Interviewer: The target is a putative quinol monooxygenase from Alteromonadaceae: GRSDAFTRGGFAIMPHATAPLSLMLYVVEKEVSLKKIILSGYIDVPNDQIKLVKSALPKHIELTQQENGCLTFKVTQRTNEPNIFDVYEEFVDKEAFEKHQKRVSNSDWGIASKNALRHYVITEV

The starting antibody Fv, numbered sequentially along each chain, is: VH: QVQLQQSDAELVKPGASVKISCKASGYTFTRYLIHWAKQKPEQGLEWIGYIKPADGETKYNEKFKGKATLTADKSSSTAYMQLNSLTSEDSAVYFCKRLPYDHWGQGTTLTVSS VL: DIQMTQSPASLSVSVGETVTITCRASENIWDSLAWYQQKQGKSPQLLVYAADNLADGVPSRFSGSGSGTQYSLKINSLQSEDFGSYYCQHLYFIPWTFGGGTRLEIK

Predicted structure:
């Protein structure tokens, strides 16, 4: 499990004697920023782009699983609805998720899937 | 034709509860999320939350936790929103909508009057 | 929560003019933005999704643009049926907040 206290490598920086209120607020904001990110749902790929999206997917999975902060990454094409790819992603925090988003936007998979319809939700937990 | 048909306008007393329905047709109900929005007269829109009909998963705007409860009935392809402990601040038009594209219900006007 | 600041709040223009409505997000929303048109007494209707994709059946005089935190809806050569209210909404992290709206009125 993960701890909210110093015992797990420390969320907070101990302010020294001259620390202002703004440092206290920084510590609180840093602790809140450690929320896990979940993306869950599916994408609906235009019929004429399914082959391209499928061909780009193995590398997309490989690169995503190598990213710091990627906890879970699952993308599965449905057997009876070949244009539908179920997606489930977990990232350690928002920073990790947004680094992933930046990489994907210019990747082969990002380009191949840019016209896919997004039926997913992104939440912090 | 995709259609979301909402229940009729409601006039209720403060403190009561109301359940607004949103019946879906023309598509596979369990493939799409249903989300709900509130619009007060001459004011903007507020997102309330969504429900995933396939398994009943919900997420709420924190502002509406405890006020709204979202449910769905797969057998009737109908989503529901219950609003509890009504006050005049709950008077609004309420819309259901499926994701990701534009298929809004026609709206249900709720009037909470003492 | 991600706030959406929409401007202008209202605009009085003539048929044939070109209009631009803007929405600013309080943080990067990665093009996860929709635009809606709402006629008085009606439900909103989708115009643009994913920042720049025109919804089916929407006239080509409408276009969306922008990235990051800044987004725009442009209406070229306004028609009489374009008067009404316009809203943006982000679809990034929940809650999926709306802009405050723009009322487009005939001059």

Designer: All structures and binding effects here are model predictions, so experiments might show something different.

Interviewer: What does light Tyr92→Asn do to the strength of the complex?

Designer: It is predicted to weaken it. In CDR-L3, the tyrosine rests against target Phe97 and Ile122 and hydrogen-bonds to Glu98. Asparagine only grazes Ile122, probably being too short to do either job. The starting design remains the reference.

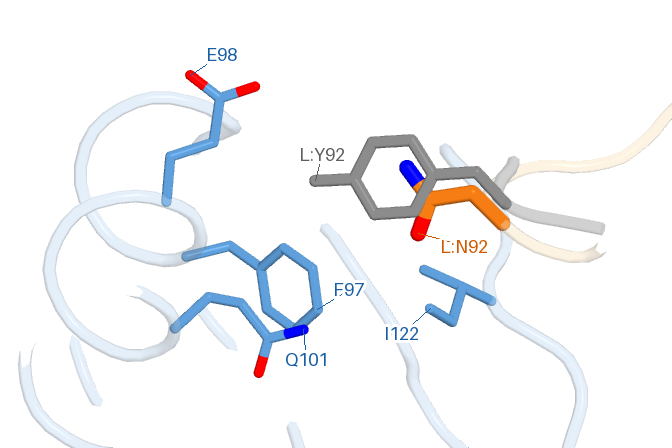
Light Tyr92→Asn, with the old side chain gray, the new one orange, and target Phe97, Glu98, Gln101 and Ile122 blue. Only one of the repeated predictions is pictured each time, with dashes for its possible hydrogen bonds; the text follows the consensus of the predictions, so the two can differ.

Interviewer: Do heavy Arg31→Leu and light Phe93→Tyr disrupt association with the target?

Designer: Yes, predicted association is severely disrupted. In the reference, heavy Arg31 forms a salt bridge with target Glu81, while light Phe93 nestles among target Ile37, Lys94, Phe97 and residues 122–124. The variant cannot be placed reliably, so the lost charge and the added hydroxyl are both only suspects.

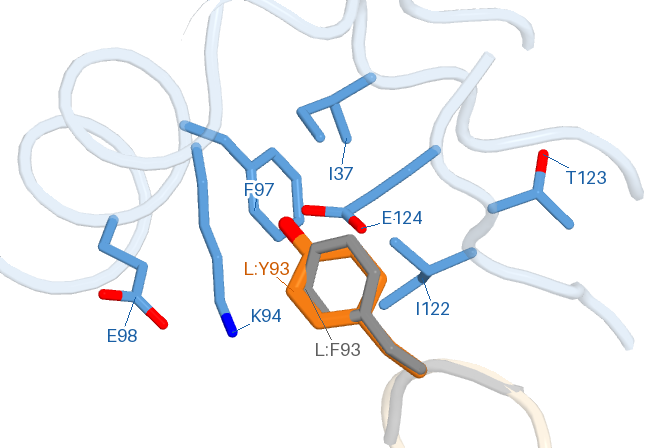
Light Phe93→Tyr, overlaid on the reference pose, near target Ile37, Phe97 and Ile122.

Interviewer: Is complex formation favoured or disfavoured by heavy Leu99→Asp and Tyr101→Leu with light Phe93→Tyr and Trp96→Tyr?

Designer: Strongly disfavoured, in the model. Besides altering light Phe93, this step replaces the rings that heavy Tyr101 and light Trp96 lay against target Leu117 and Val121, respectively. Heavy Leu99 only brushes target His119. No dependable pose emerges to show which change matters.

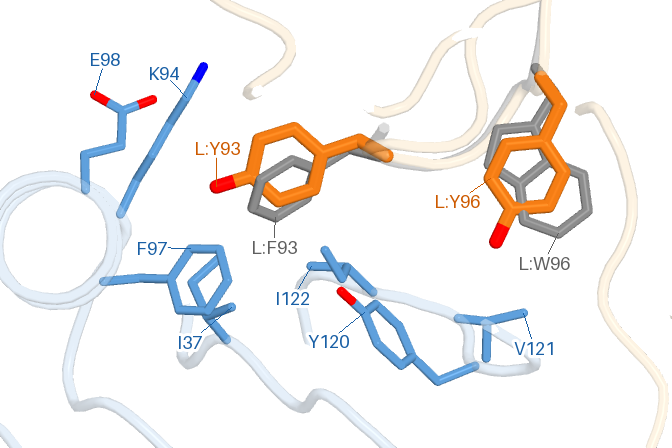
Light Phe93→Tyr and Trp96→Tyr near target Phe97, Val121 and Ile122.

Interviewer: Tell me what heavy Pro100→Arg with light Phe93→Tyr does to affinity.

Designer: It lowers predicted affinity sharply. Heavy Pro100 initially just skims target Arg118, and the new contacts are uncertain. All three variants with light Tyr93 fare badly, suggesting that a hydroxyl suits that largely hydrophobic site poorly, though none isolates it.

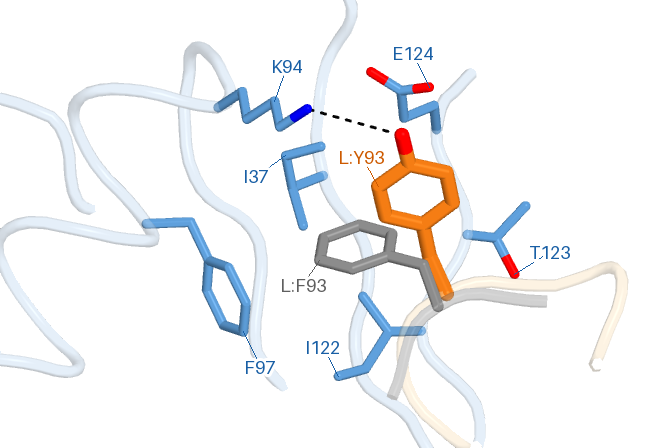
Light Phe93→Tyr beside target Ile37, Lys94, Phe97 and Ile122.

Interviewer: What's the verdict on heavy Phe29→Ser and Lys52→Asn?

Designer: Favourable: predicted binding improves, and both join the reference. These positions, in CDR-H1 and CDR-H2, have no lasting target contact before or after, so the contacts don't explain the gain.

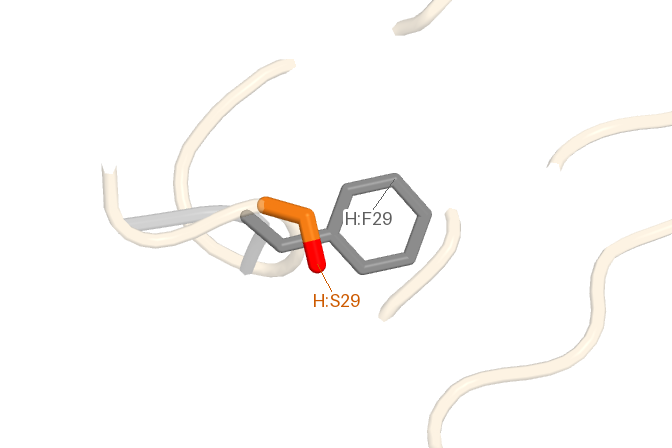
Heavy Phe29→Ser, with no target residue close enough to draw.

Interviewer: Would you expect heavy Lys59→Trp and Tyr101→Ser to help the binder engage?

Designer: No, they are expected to hinder it. Either residue at heavy 59 only grazes target Thr123. In CDR-H3, serine gives up the tyrosine's contact with target Leu117, which seems the likelier cause.

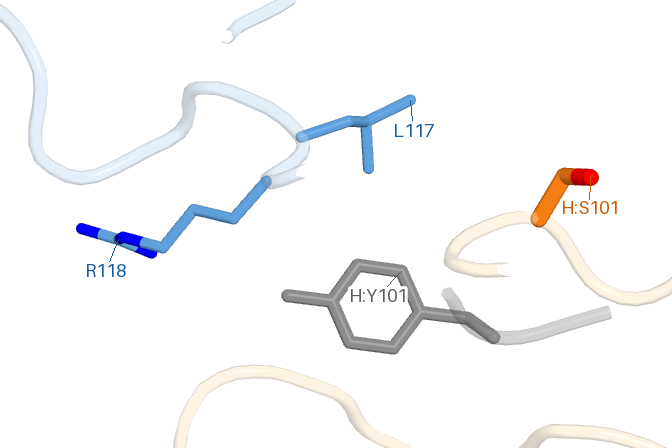
Heavy Tyr101→Ser beside target Leu117 and Arg118.

Interviewer: What do heavy Pro100→Lys and Tyr101→Gly, with light Tyr92→Ser and Phe93→Arg, do to the complex's strength?

Designer: They weaken it greatly, by prediction. Three aromatic side chains that cover target Leu117, Phe97 and Ile122 disappear, along with the proline against target Arg118 and His119. Lost hydrophobic packing is a plausible reason, but there is no trustworthy pose to confirm it.

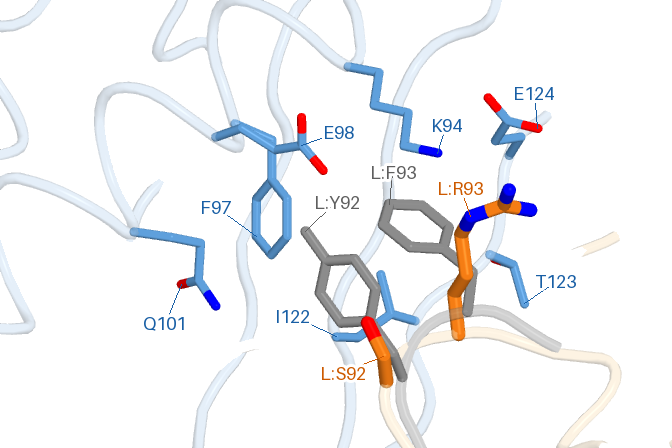
Light Phe93→Arg and Tyr92→Ser, overlaid on the reference pose, near target Phe97, Glu98 and Ile122.

Interviewer: Does heavy Tyr32→Leu disrupt association?

Designer: No, predicted association is promoted, and the reference takes on the leucine. Yet this CDR-H1 position loses its contact with target His119 without gaining a steady replacement, and heavy Arg31 loses its salt bridge to target Glu81. The contacts leave this improvement unexplained.

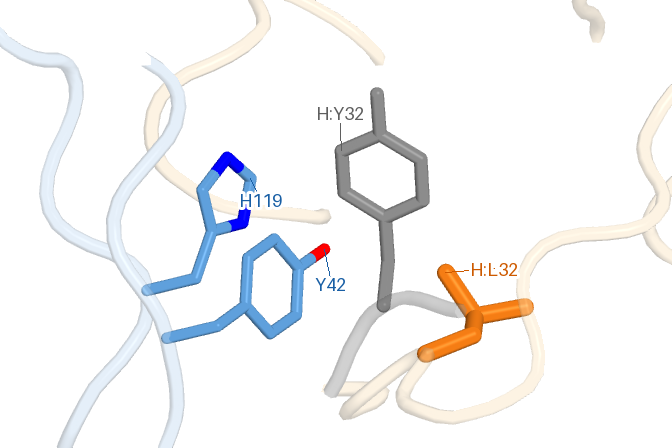
Heavy Tyr32→Leu near target Tyr42 and His119.

Interviewer: Is complex formation favoured or disfavoured by light Ile94→Leu?

Designer: Neither; it is computed to be about the same, so the reference keeps isoleucine. Leucine preserves the backbone hydrogen bond to target Ile122 and the contact with Thr123. It also reaches target Val121, and light Trp30 picks up target Glu98, without evident benefit.

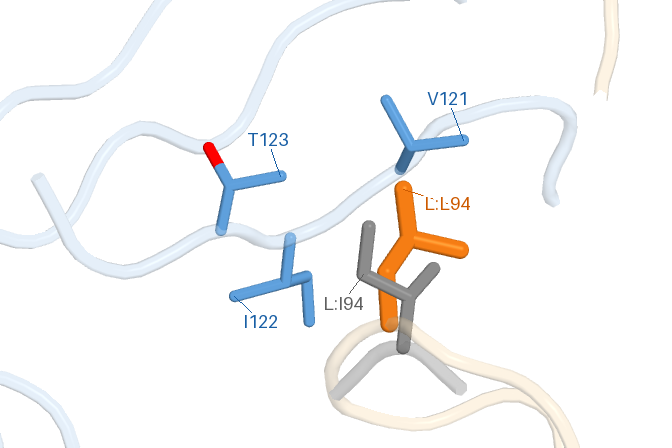
Light Ile94→Leu beside target Val121, Ile122 and Thr123.

Interviewer: Tell me what heavy Pro100→Lys does to affinity.

Designer: It lowers predicted affinity. Both residues lie against target His119, so the contacts don't show why. A long, positive side chain may be unwelcome near target Arg118.

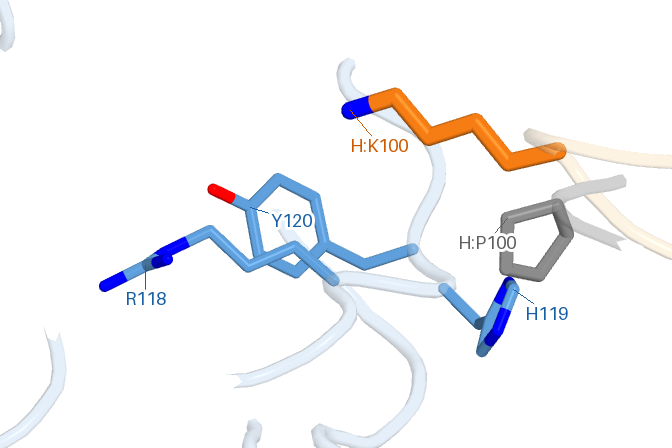
Heavy Pro100→Lys, with the old binder overlaid on the new pose, near target Arg118, His119 and Tyr120.

Interviewer: What's the verdict on light Ile94→Glu?

Designer: Unfavourable, with much weaker predicted binding. The backbone hydrogen bond to target Ile122 goes, and target Thr123 loses its packing with this residue, light Phe93 and heavy Lys59. Since leucine is tolerated, a hydrophobic side chain probably helps hold CDR-L3 against the target strand.

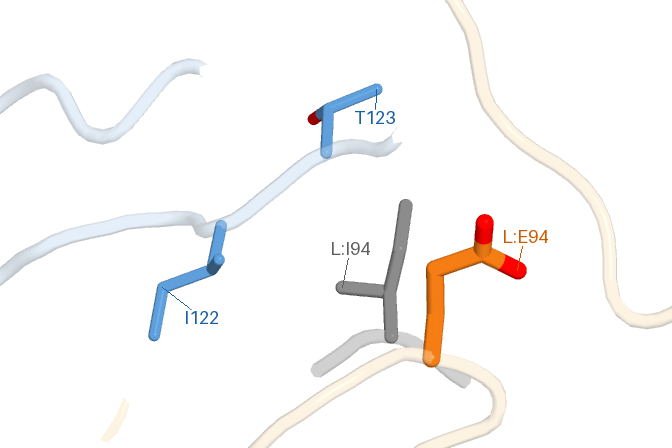
Light Ile94→Glu near target Ile122 and Thr123.

Interviewer: Would you expect heavy Leu99→Glu, Pro100→Ser and Asp102→Glu, with light Ile94→Leu, to help engagement?

Designer: Yes, they are predicted to help, and all four enter the reference. Heavy Leu99 and Pro100 touch only target His119. Their replacements add hydrogen bonds: Glu99 to target Tyr42, and Ser100 to the target Arg118 backbone and, through its own backbone, to His119. Heavy Tyr101 and light Asn53 also gain bonds to the target backbone, although heavy Lys59 leaves target Thr123.

Heavy 102 makes no steady contact either way, and light Leu94 is neutral alone. That points to the polar network around CDR-H3, without singling out one substitution.

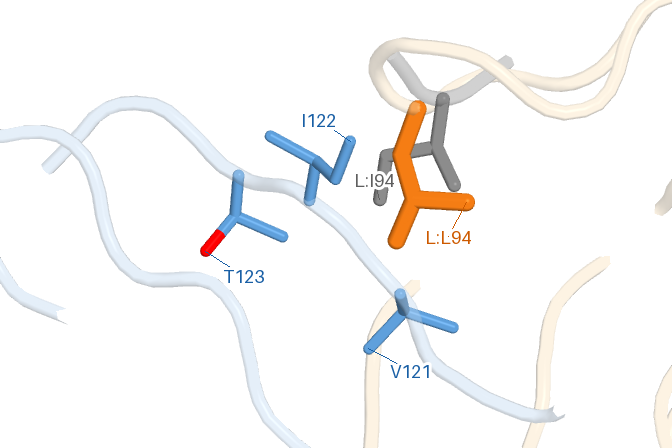
Light Ile94→Leu alongside target Val121, Ile122 and Thr123.

Interviewer: What do heavy Leu32→Tyr and Glu102→Asp do to the complex's strength?

Designer: Nothing notable is predicted, so the reference stands. Heavy Leu32 now lies against target Tyr42, and tyrosine does likewise. Heavy Asp102 gains a glancing contact with target His119, while heavy Glu99 loses its hydrogen bond to target Tyr42, so that bond may be dispensable.

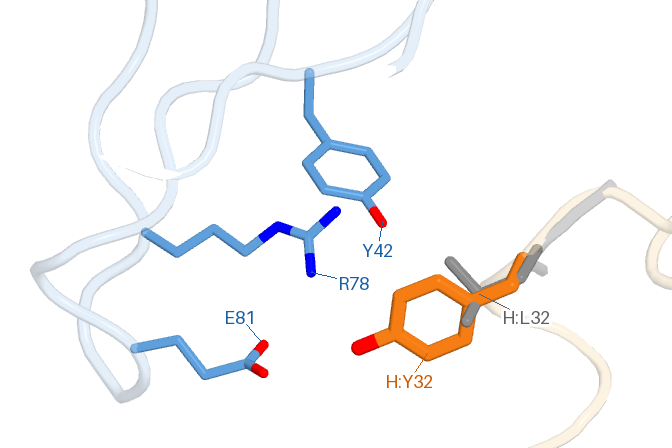
Heavy Leu32→Tyr near target Tyr42, Arg78 and Glu81.

Interviewer: Do heavy Ser100→Arg and light Tyr92→Met disrupt association?

Designer: Yes, severely, in the model. Methionine still covers target Phe97 and Ile122 but lacks the hydroxyl that bonds to Glu98. Arginine bonds to the backbone of target Arg118 and Tyr120, but serine's bond to His119 goes, and heavy Tyr101 and light Tyr49 lose their bonds to the target backbone. Its bulk may unsettle the network, though either substitution could be responsible.

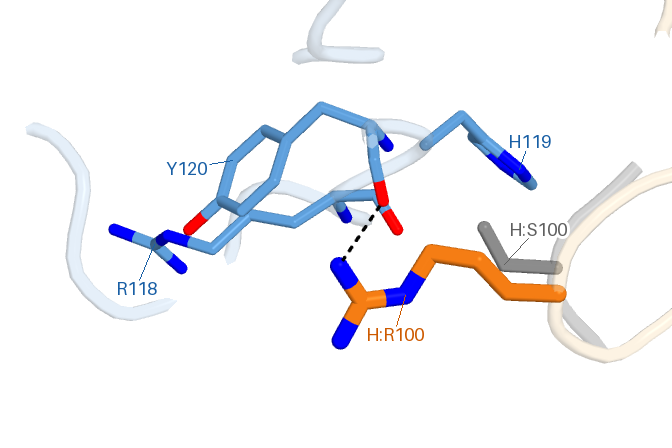
Heavy Ser100→Arg beside target Arg118, His119 and Tyr120.

Interviewer: Is complex formation favoured or disfavoured by heavy Tyr101→Ser with light Glu27→Asn, Asn53→His and Phe93→Leu?

Designer: It is predicted to be strongly disfavoured. Heavy 101 lets go of target residues 117–119, and light Leu93 keeps only target Lys94 and Ile122. Light 27 trades its salt bridge with target Lys94 for a hydrogen bond, and light 53 loses target Lys114. Removing the two aromatic rings probably matters, but the effects can't be separated.

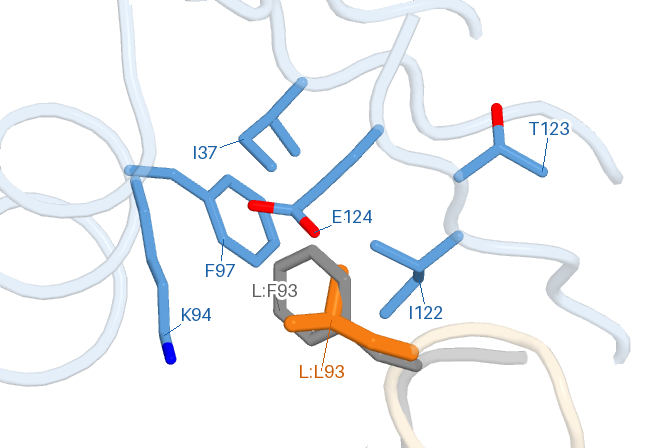
Light Phe93→Leu near target Ile37, Lys94, Phe97 and Ile122.

Interviewer: Which design comes out best?

Designer: The one carrying heavy Phe29→Ser, Tyr32→Leu, Lys52→Asn, Leu99→Glu, Pro100→Ser and Asp102→Glu, plus light Ile94→Leu. Its interface is confidently modelled, and its predicted binding is far better than the starting design's: VH: QVQLQQSDAELVKPGASVKISCKASGYTSTRLLIHWAKQKPEQGLEWIGYINPADGETKYNEKFKGKATLTADKSSSTAYMQLNSLTSEDSAVYFCKRESYEHWGQGTTLTVSS VL: DIQMTQSPASLSVSVGETVTITCRASENIWDSLAWYQQKQGKSPQLLVYAADNLADGVPSRFSGSGSGTQYSLKINSLQSEDFGSYYCQHLYFLPWTFGGGTRLEIK

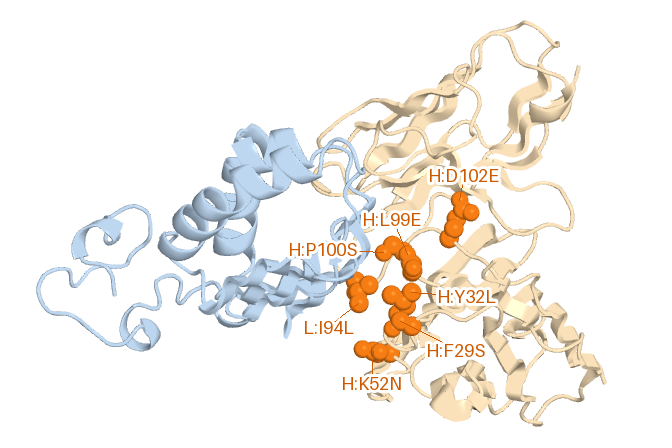
The whole final complex, with the target pale blue, the binder pale orange and the substituted side chains as orange spheres.

Interviewer: What does this target want from a binder?

Designer: The predictions favour gripping the target's 117–124 strand and the helix bearing Phe97. On the light chain, that means tyrosine at 92 for packing and hydrogen bonding, phenylalanine at 93, and isoleucine or leucine at 94, whose backbone pairs with target Ile122. Light Trp96 and heavy Tyr50 cover target Val121.

On the heavy chain, they favour tyrosine at 101 and, as part of a combined change, glutamate at 99 with a small, polar serine at 100. They argue against long, positive side chains at heavy 100, glutamate at light 94, stripping aromatic rings from CDR-H3 or CDR-L3, and probably a hydroxyl on light Phe93.